# Changes to a nanobody directed at a HicB-like antitoxin domain

The nanobody covered a surface of a bacterial HicB-like antitoxin domain-containing protein formed mainly by one helical face and neighbouring loops. There, aromatic and aliphatic side chains lay among many acidic ones. All structures and effects reported here were predicted by a structural model and, though plausible, were not verified by experiment.

Target sequence: MKFIYPAVFKKKTDGGYAAYFPDLEFCEASGETLDDAIDNANEAARTWITVELEEDEPILPHVSDPEDILLAEDELIRNISVNIRFYEGWDE

Starting nanobody sequence: QLQLVESGGGLVQAGGSLRLSCTASGSTYRMGWFRQGPGKEREFVAYINSSGSRSYYADSVKGRFTISRDNAKNTLYLQMNSLKSEDTAVYYCAASEKSGSYNLVWGKGTRVTVSS

The predicted pose of the binder on its target:
């Protein structure tokens, strides 16, 4: 099952990047390069969504339109695509 | 309306410990802590899922801070150990409601000052 959420990347003073998801509360990541931060944001979102789907009544947030997200001067935005597989029990 | 009230902030020396509490006026879903240092943007500190079974930490606090919750008391905790001057900030409790609102409810914050 495929999930897409926008992530905002902010350049840090040390040359790396910090990332957050406007729609995924508490879901954040960072990296030494933009590419690293994107990979880490993907993993953070995968973990966040997996944990949410394990709840008895999961509540997945609305997906914001990237064009509606206000960006600061040192920020950029990327859609983060996460593919999560649901296991099927052959022995059921 | 859900209300969140933080407590436990104060002045502490570097290397010390402090425990923050956040009491909710009703049932909460996702909960976490943010902080805002002087002249800085608010930053994520820690998250805990609805049941309290899973938690995540910002890299800057990982290994030093522990988030927990007691759902019977509608209370969120943050145990802060090995405090550094960089941890000086106003700490905010935040929570979502299970009723499907995407907006976080925020507390008013509690101040933590770490002196050297």
């Amino acid at each position: 099952m495929k999930f897409i959420y926008p992530a905002v990347f902010k350049k840090k003073t040390d040359g790396g990047y910090a990332a957050y998801f406007p729609d995924l509360e508490f879901c954040e990541a960072s990296g030494e390069t933009l590419d690293d931060a994107i990979d880490n944001a993907n993993e953070a979102a995968r973990t966040w969504i997996t944990v949410e789907l394990e709840e008895d009544e999961p509540i997945l947030p609305h997906v914001s339109d990237p064009e509606d997200i206000l960006l600061a001067e040192d920020e950029l935005i990327r859609n983060i695509s996460v593919n999560i597989r649901f296991y099927e029990g052959w022995d059921e | 309306q859900l209300q969140l009230v933080e407590s436990g902030g104060g002045l502490v020396q570097a290397g010390g410990s402090l425990r923050l509490s956040c009491t909710a006026s009703g049932s909460t879903y996702r909960m976490g802590w943010f902080r805002q240092g002087p002249g800085k943007e608010r930053e994520f500190v820690a998250y805990i899922n609805s049941s309290g079974s899973r938690s995540y930490y910002a890299d800057s606090v990982k290994g030093r801070f522990t988030i927990s919750r007691d759902n019977a008391k509608n209370t969120l905790y943050l145990q802060m150990n090995s405090l550094k001057s960089e941890d000086t900030a106003v700490y905010y409790c935040a929570a979502s409601e299970k009723s499907g609102s995407y907006n976080l409810v925020w507390g008013k914050g509690t101040r933590v000052t770490v002196s050297s």

Residues were numbered sequentially along each chain, not by an antibody scheme. In the starting complex, target loop residue F26 was surrounded by binder R30, F34, F44, Y47, A94 and L104. The target helix presented T47, W48, V51, E52 and E54, and the following loop presented E55 and I59. Each trial made one change to the baseline, the best design up to that point.

## Trial 1: R30N

The predicted effect of R30N, at the end of CDR1, was lower affinity. The arginine had formed salt bridges with target E25 and E52, lain against F26 and W48, and hydrogen-bonded to the I59 backbone. The variant could not be placed reliably, but a short, neutral asparagine probably could not span these partners.

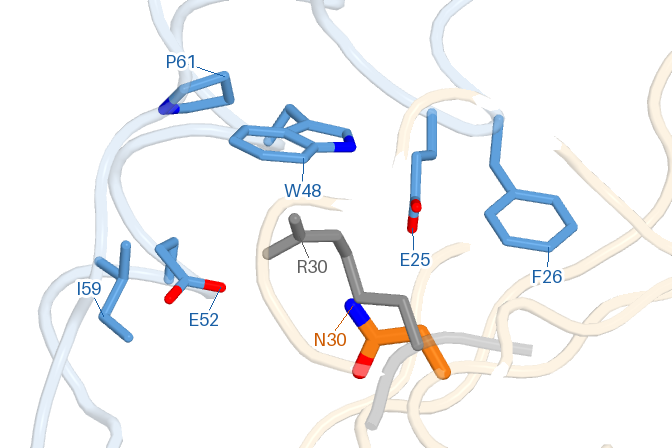
R30N near target E25, F26, W48 and E52, with the old side chain in gray, the new one in orange and target residues in blue. The close-ups each come from a single predicted structure, whose polar contacts are dashed; only those that persist from model to model count as bonds in the text.

## Trial 2: N49Y

Bearing N49Y in CDR2, the binder was predicted to bind less strongly. The asparagine had rested on target V51 and hydrogen-bonded to E55. No dependable pose emerged with tyrosine, whose ring may have been too large to fit beside the helix.

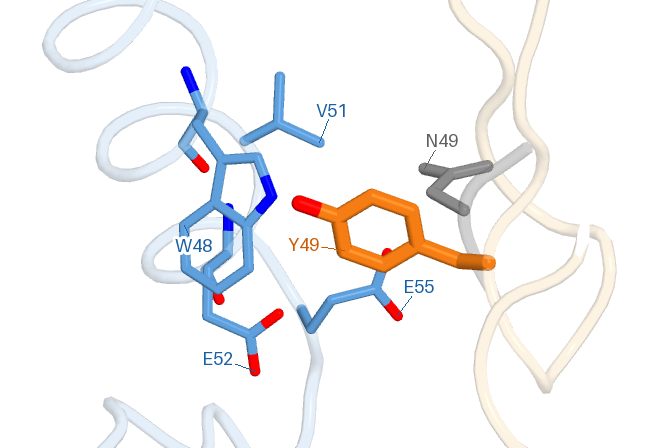
N49Y with target W48, V51, E52 and E55.

## Trial 3: R30S

When R30S was applied, modelled binding went down. The binding geometry was uncertain, but serine, like asparagine, lacked both the charge to pair with target E25 and E52 and the length to cover the nearby aromatic rings.

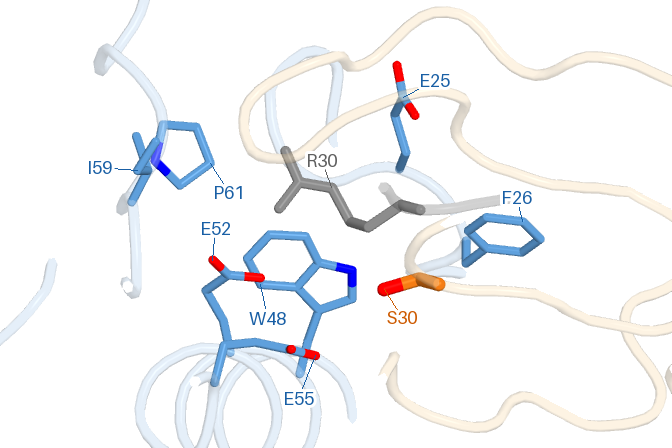
R30S with target E25, F26, W48, E52 and I59.

## Trial 4: A94W

A94W, at the base of CDR3, lowered the predicted affinity. The alanine methyl group had touched target F26. The variant had no trustworthy pose, plausibly because the indole took up space needed by that ring.

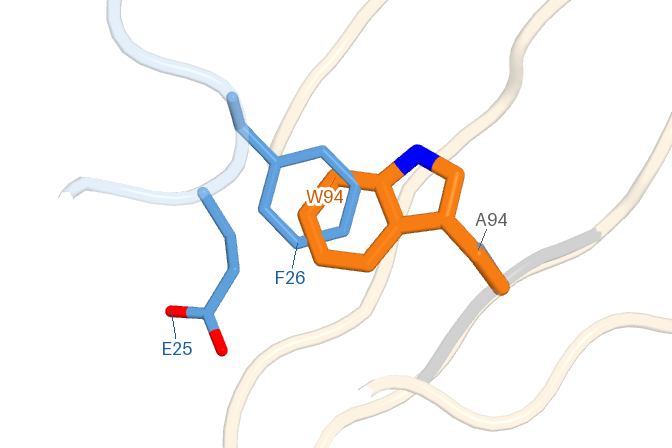
A94W overlaid on the baseline pose, with target E25 and F26.

## Trial 5: G32L

With G32L in the framework strand after CDR1, the binder was expected to bind more weakly. The glycine had only grazed target F26. The new complex was poorly defined, so the lack of a side chain may have been what left room for F26.

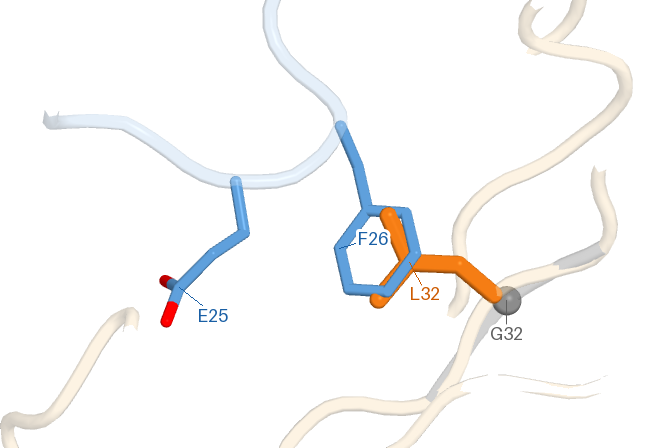
G32L overlaid on the baseline pose, with target E25 and F26.

## Trial 6: A94Y

On introduction of A94Y, predicted binding fell. As with tryptophan, no reliable arrangement replaced the contact between alanine and target F26. Both results suggested a space too tight for an aromatic side chain.

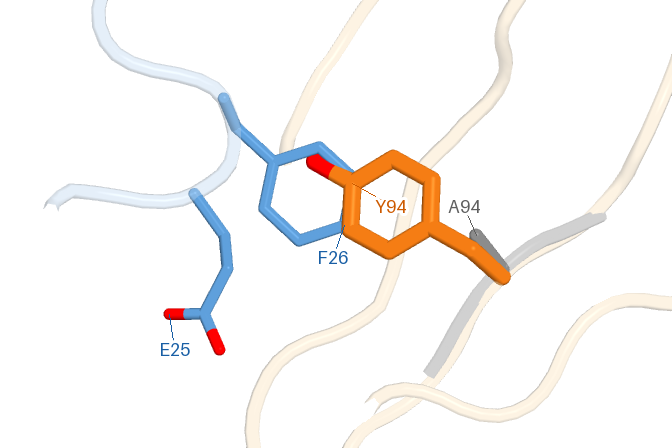
A94Y superposed on the baseline pose, beside target E25 and F26.

## Trial 7: Y47I

The computed consequence of Y47I, in the strand entering CDR2, was reduced affinity. The tyrosine had lain against target F26. The variant's placement was doubtful, and branched isoleucine was probably a poor substitute for a flat ring, despite being hydrophobic. The starting design remained the baseline.

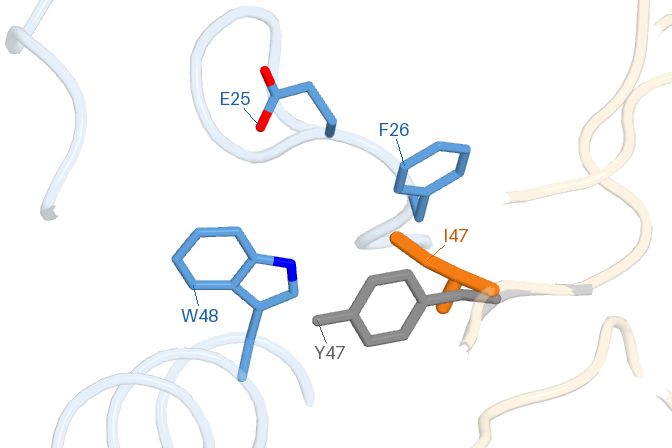
Y47I superposed on the baseline pose, with target E25, F26 and W48.

## Trial 8: S53R

Carrying S53R in CDR2, the binder was predicted to bind far more strongly, and this variant became the baseline. The serine had made no persistent contact, whereas the arginine brushed target E54 and D56, probably offering favorable charge to this acidic patch.

Elsewhere, binder Y29 moved from target I59 to E55, binder Y47 gained contact with target W48, and the binder F44 backbone hydrogen-bonded to target E28. Binder R30 lost its bonds to target E25 and the I59 backbone. The arginine's light contacts alone did not explain so large a gain.

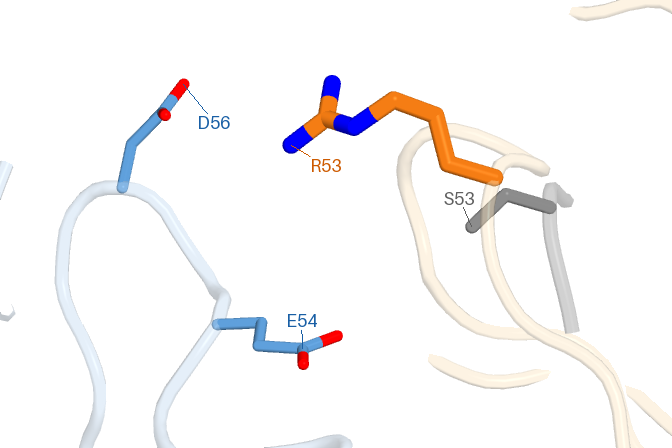
S53R with target E54 and D56.

## Trial 9: S99G

When S99G was made in CDR3, computed binding stayed about flat, and the change was not kept. Hydrogen bonds to target E52 and the I59 backbone gave way to a glancing contact with I59, suggesting that those bonds had contributed little overall.

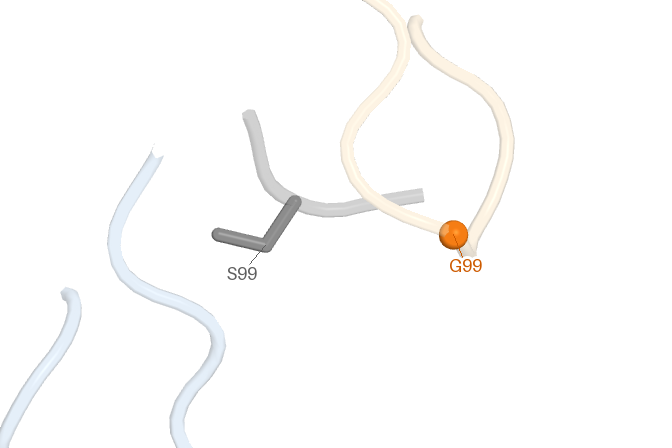
S99G with the baseline binder laid onto the new pose and no target residue close enough to draw.

## Trial 10: S96H

S96H, also in CDR3, sharply lowered the predicted affinity and was not retained. The serine had only skimmed target E25, and the variant gave no credible pose. Losing so slight a contact hardly accounted for the drop, making crowding by the imidazole a likelier cause.

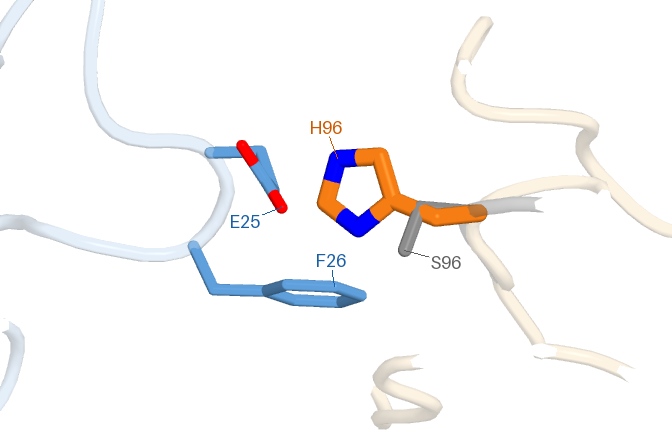
S96H overlaid on the baseline pose, with target E25 and F26.

## Trial 11: S50R

Bearing S50R in CDR2, the binder was modelled as binding more strongly, and the change joined S53R in the baseline. Position 50 kept its backbone hydrogen bond to target E55 but lost the side-chain one, while binder S51 gained both kinds. Binder Y29 returned from target E55 to I59, and the links from binder E41 to target K10 and from the binder F44 backbone to target E28 disappeared. Added positive charge near the acidic loop, together with the new bonds to E55, may have outweighed these losses.

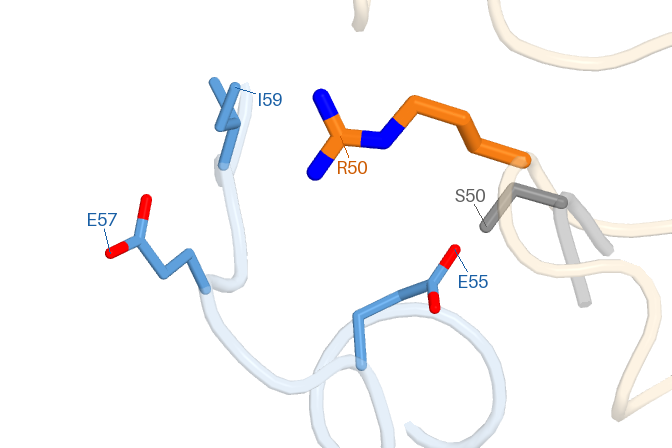
S50R with target E55, E57 and I59.

## Trial 12: R54G

Once R54G was applied in CDR2, predicted binding went up, and the change was carried forward. The arginine had lain on target V51 and formed a salt bridge with E54, both of which glycine scarcely reached. Binder N49, however, gained a hydrogen bond to the target V51 backbone. Glycine's flexibility may have let the loop settle better against the helix.

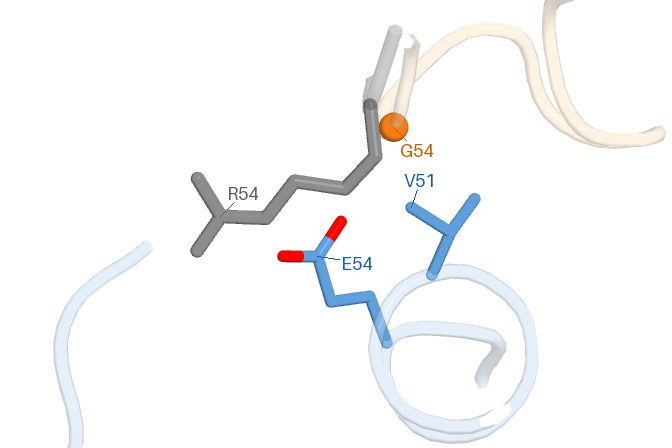
R54G with target V51 and E54.

## Trial 13: Y29R

Y29R in CDR1 left the predicted affinity essentially unchanged, so tyrosine stayed. Arginine preserved contact with target I59 but not with E52. In CDR3, binder S99 gained contact with target P61, and binder G100 and S101 bonded to the backbones of target D23 and F21, respectively. Meanwhile, binder S96 released target E25, and S99 lost its bond to the I59 backbone. These exchanges apparently cancelled.

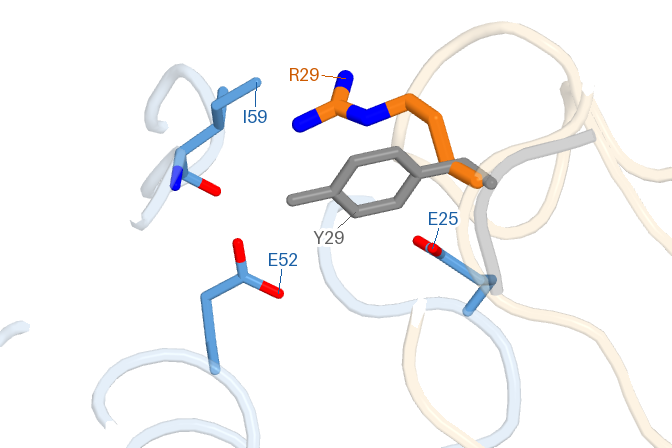
Y29R with target E25, E52 and I59.

## Trial 14: E97I

With E97I in CDR3, the binder was expected to bind with much the same strength, and the baseline stood. Neither side chain engaged the target steadily, which probably explained why removing a negative charge brought no clear benefit against an acidic surface.

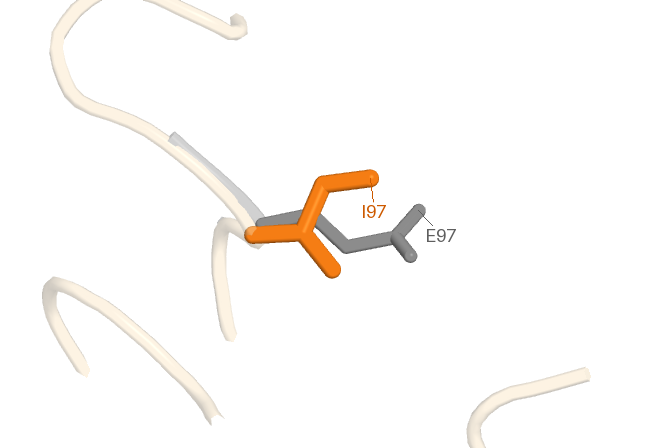
E97I, with no target residue near enough to be shown.

## Trial 15: N49S

When N49S was introduced, modelled binding remained roughly level, and asparagine was retained. Serine hydrogen-bonded to target E55 but gave up the packing against V51 and E55 and the bond to the V51 backbone. Binder R50 also lost its backbone bond to E55. Together with N49Y, this suggested that a small polar side chain mattered more than any particular bond.

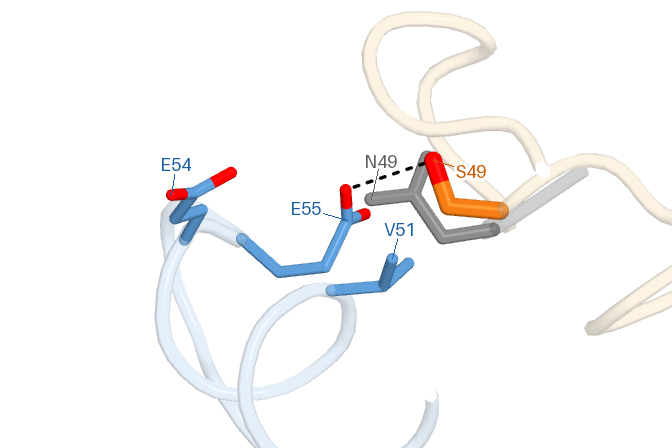
N49S with target V51, E54 and E55.

## Trial 16: Y29F

The effect computed for Y29F was lower affinity, and it was set aside. Without the hydroxyl, the ring lost its hydrogen bond and packing with target E52 and only brushed I59. Since arginine had been tolerated without contacting E52, the cost may have come from loosening both contacts together.

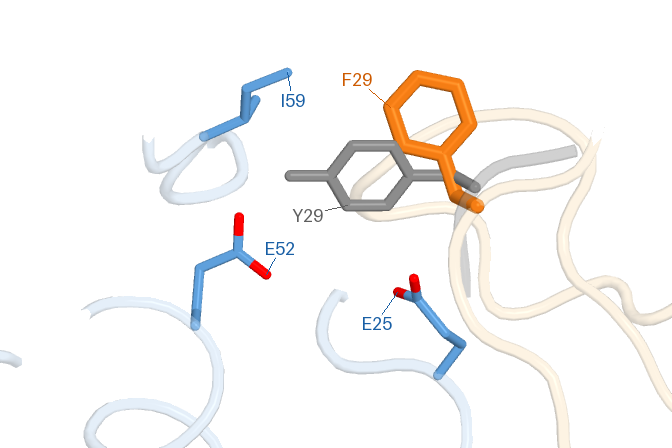
Y29F with target E25, E52 and I59.

## Trial 17: S99M

Carrying S99M, the binder was predicted to bind less strongly, so serine stayed. Methionine lay against target W48, I59 and P61 but lacked serine's hydrogen bond to the I59 backbone. Binder Y102 gained bonds to target E28 and the P22 backbone, while binder Y29 lost its hold on target E52 and I59. Because glycine had been tolerated here, displacement of Y29 was a likelier cause than the missing hydroxyl.

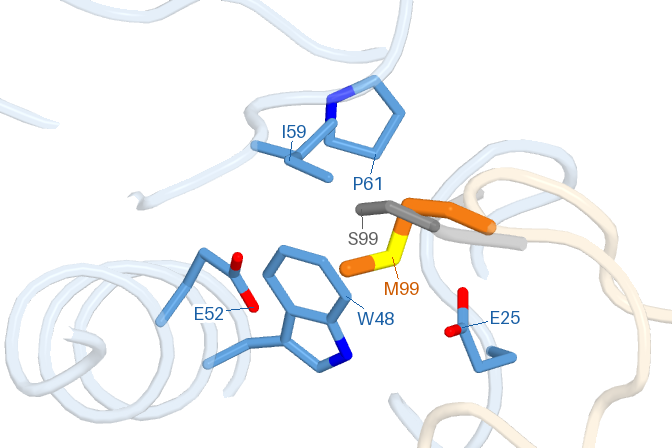
S99M with target E25, W48, E52, I59 and P61.

## Trial 18: G100R

When G100R was applied in CDR3, computed binding declined, and the baseline was kept. The glycine backbone had hydrogen-bonded to target E25, whereas arginine made only marginal contact with D23, E25 and P61. Binder Y29 also lost its packing against target E52, and binder S99 its bond to the target I59 backbone. The loop probably needed glycine's conformational freedom more than an extra charge.

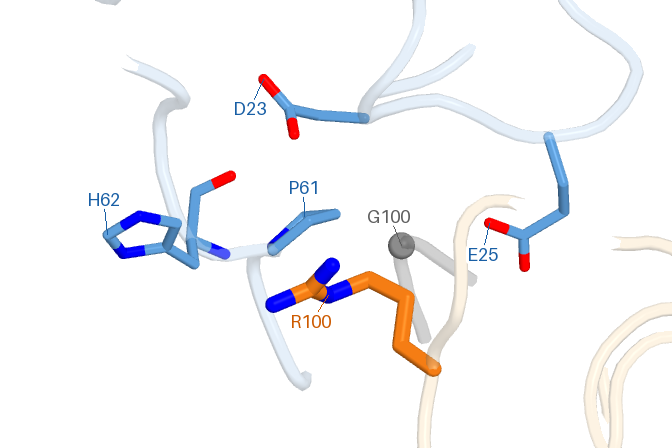
G100R with the baseline binder laid onto the new pose, showing target D23, E25, P61 and H62.

## The design combining S50R, S53R and R54G

The best design overall carried these three changes and was predicted to bind far better than the starting nanobody. In its confidently modelled interface, binder R53 formed a salt bridge with target D56 and a hydrogen bond to the E54 backbone, while binder R50 bonded to the backbone of target E57.

Final sequence: QLQLVESGGGLVQAGGSLRLSCTASGSTYRMGWFRQGPGKEREFVAYINRSGRGSYYADSVKGRFTISRDNAKNTLYLQMNSLKSEDTAVYYCAASEKSGSYNLVWGKGTRVTVSS

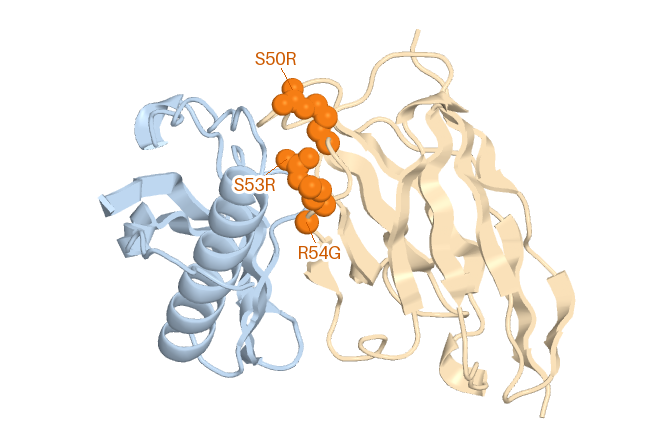
The whole final complex, with the target in pale blue, the binder in pale orange and the side chains that differ from the start as orange spheres.

## What the predictions favored

The predictions favored a binder that enclosed target F26 and W48, with a long, cationic R30 that also paired with target E52, and an aromatic Y47. Binder F34 and L104 lined the F26 site too but were not varied. Small residues were preferred at binder positions 32, 94 and 96, where every larger replacement tried fared worse.

Along the target's acidic stretch from E54 to E57, the favored CDR2 had arginines at 50 and 53, glycine at 54, and asparagine or serine rather than tyrosine at 49. Binder position 29 accepted tyrosine or arginine better than phenylalanine, position 99 suited serine or glycine, and position 100 preferred glycine to arginine. The modelling thus argued against adding bulk around target F26 or at binder positions 99 and 100, and against assuming that positive charge would help everywhere on this acidic surface.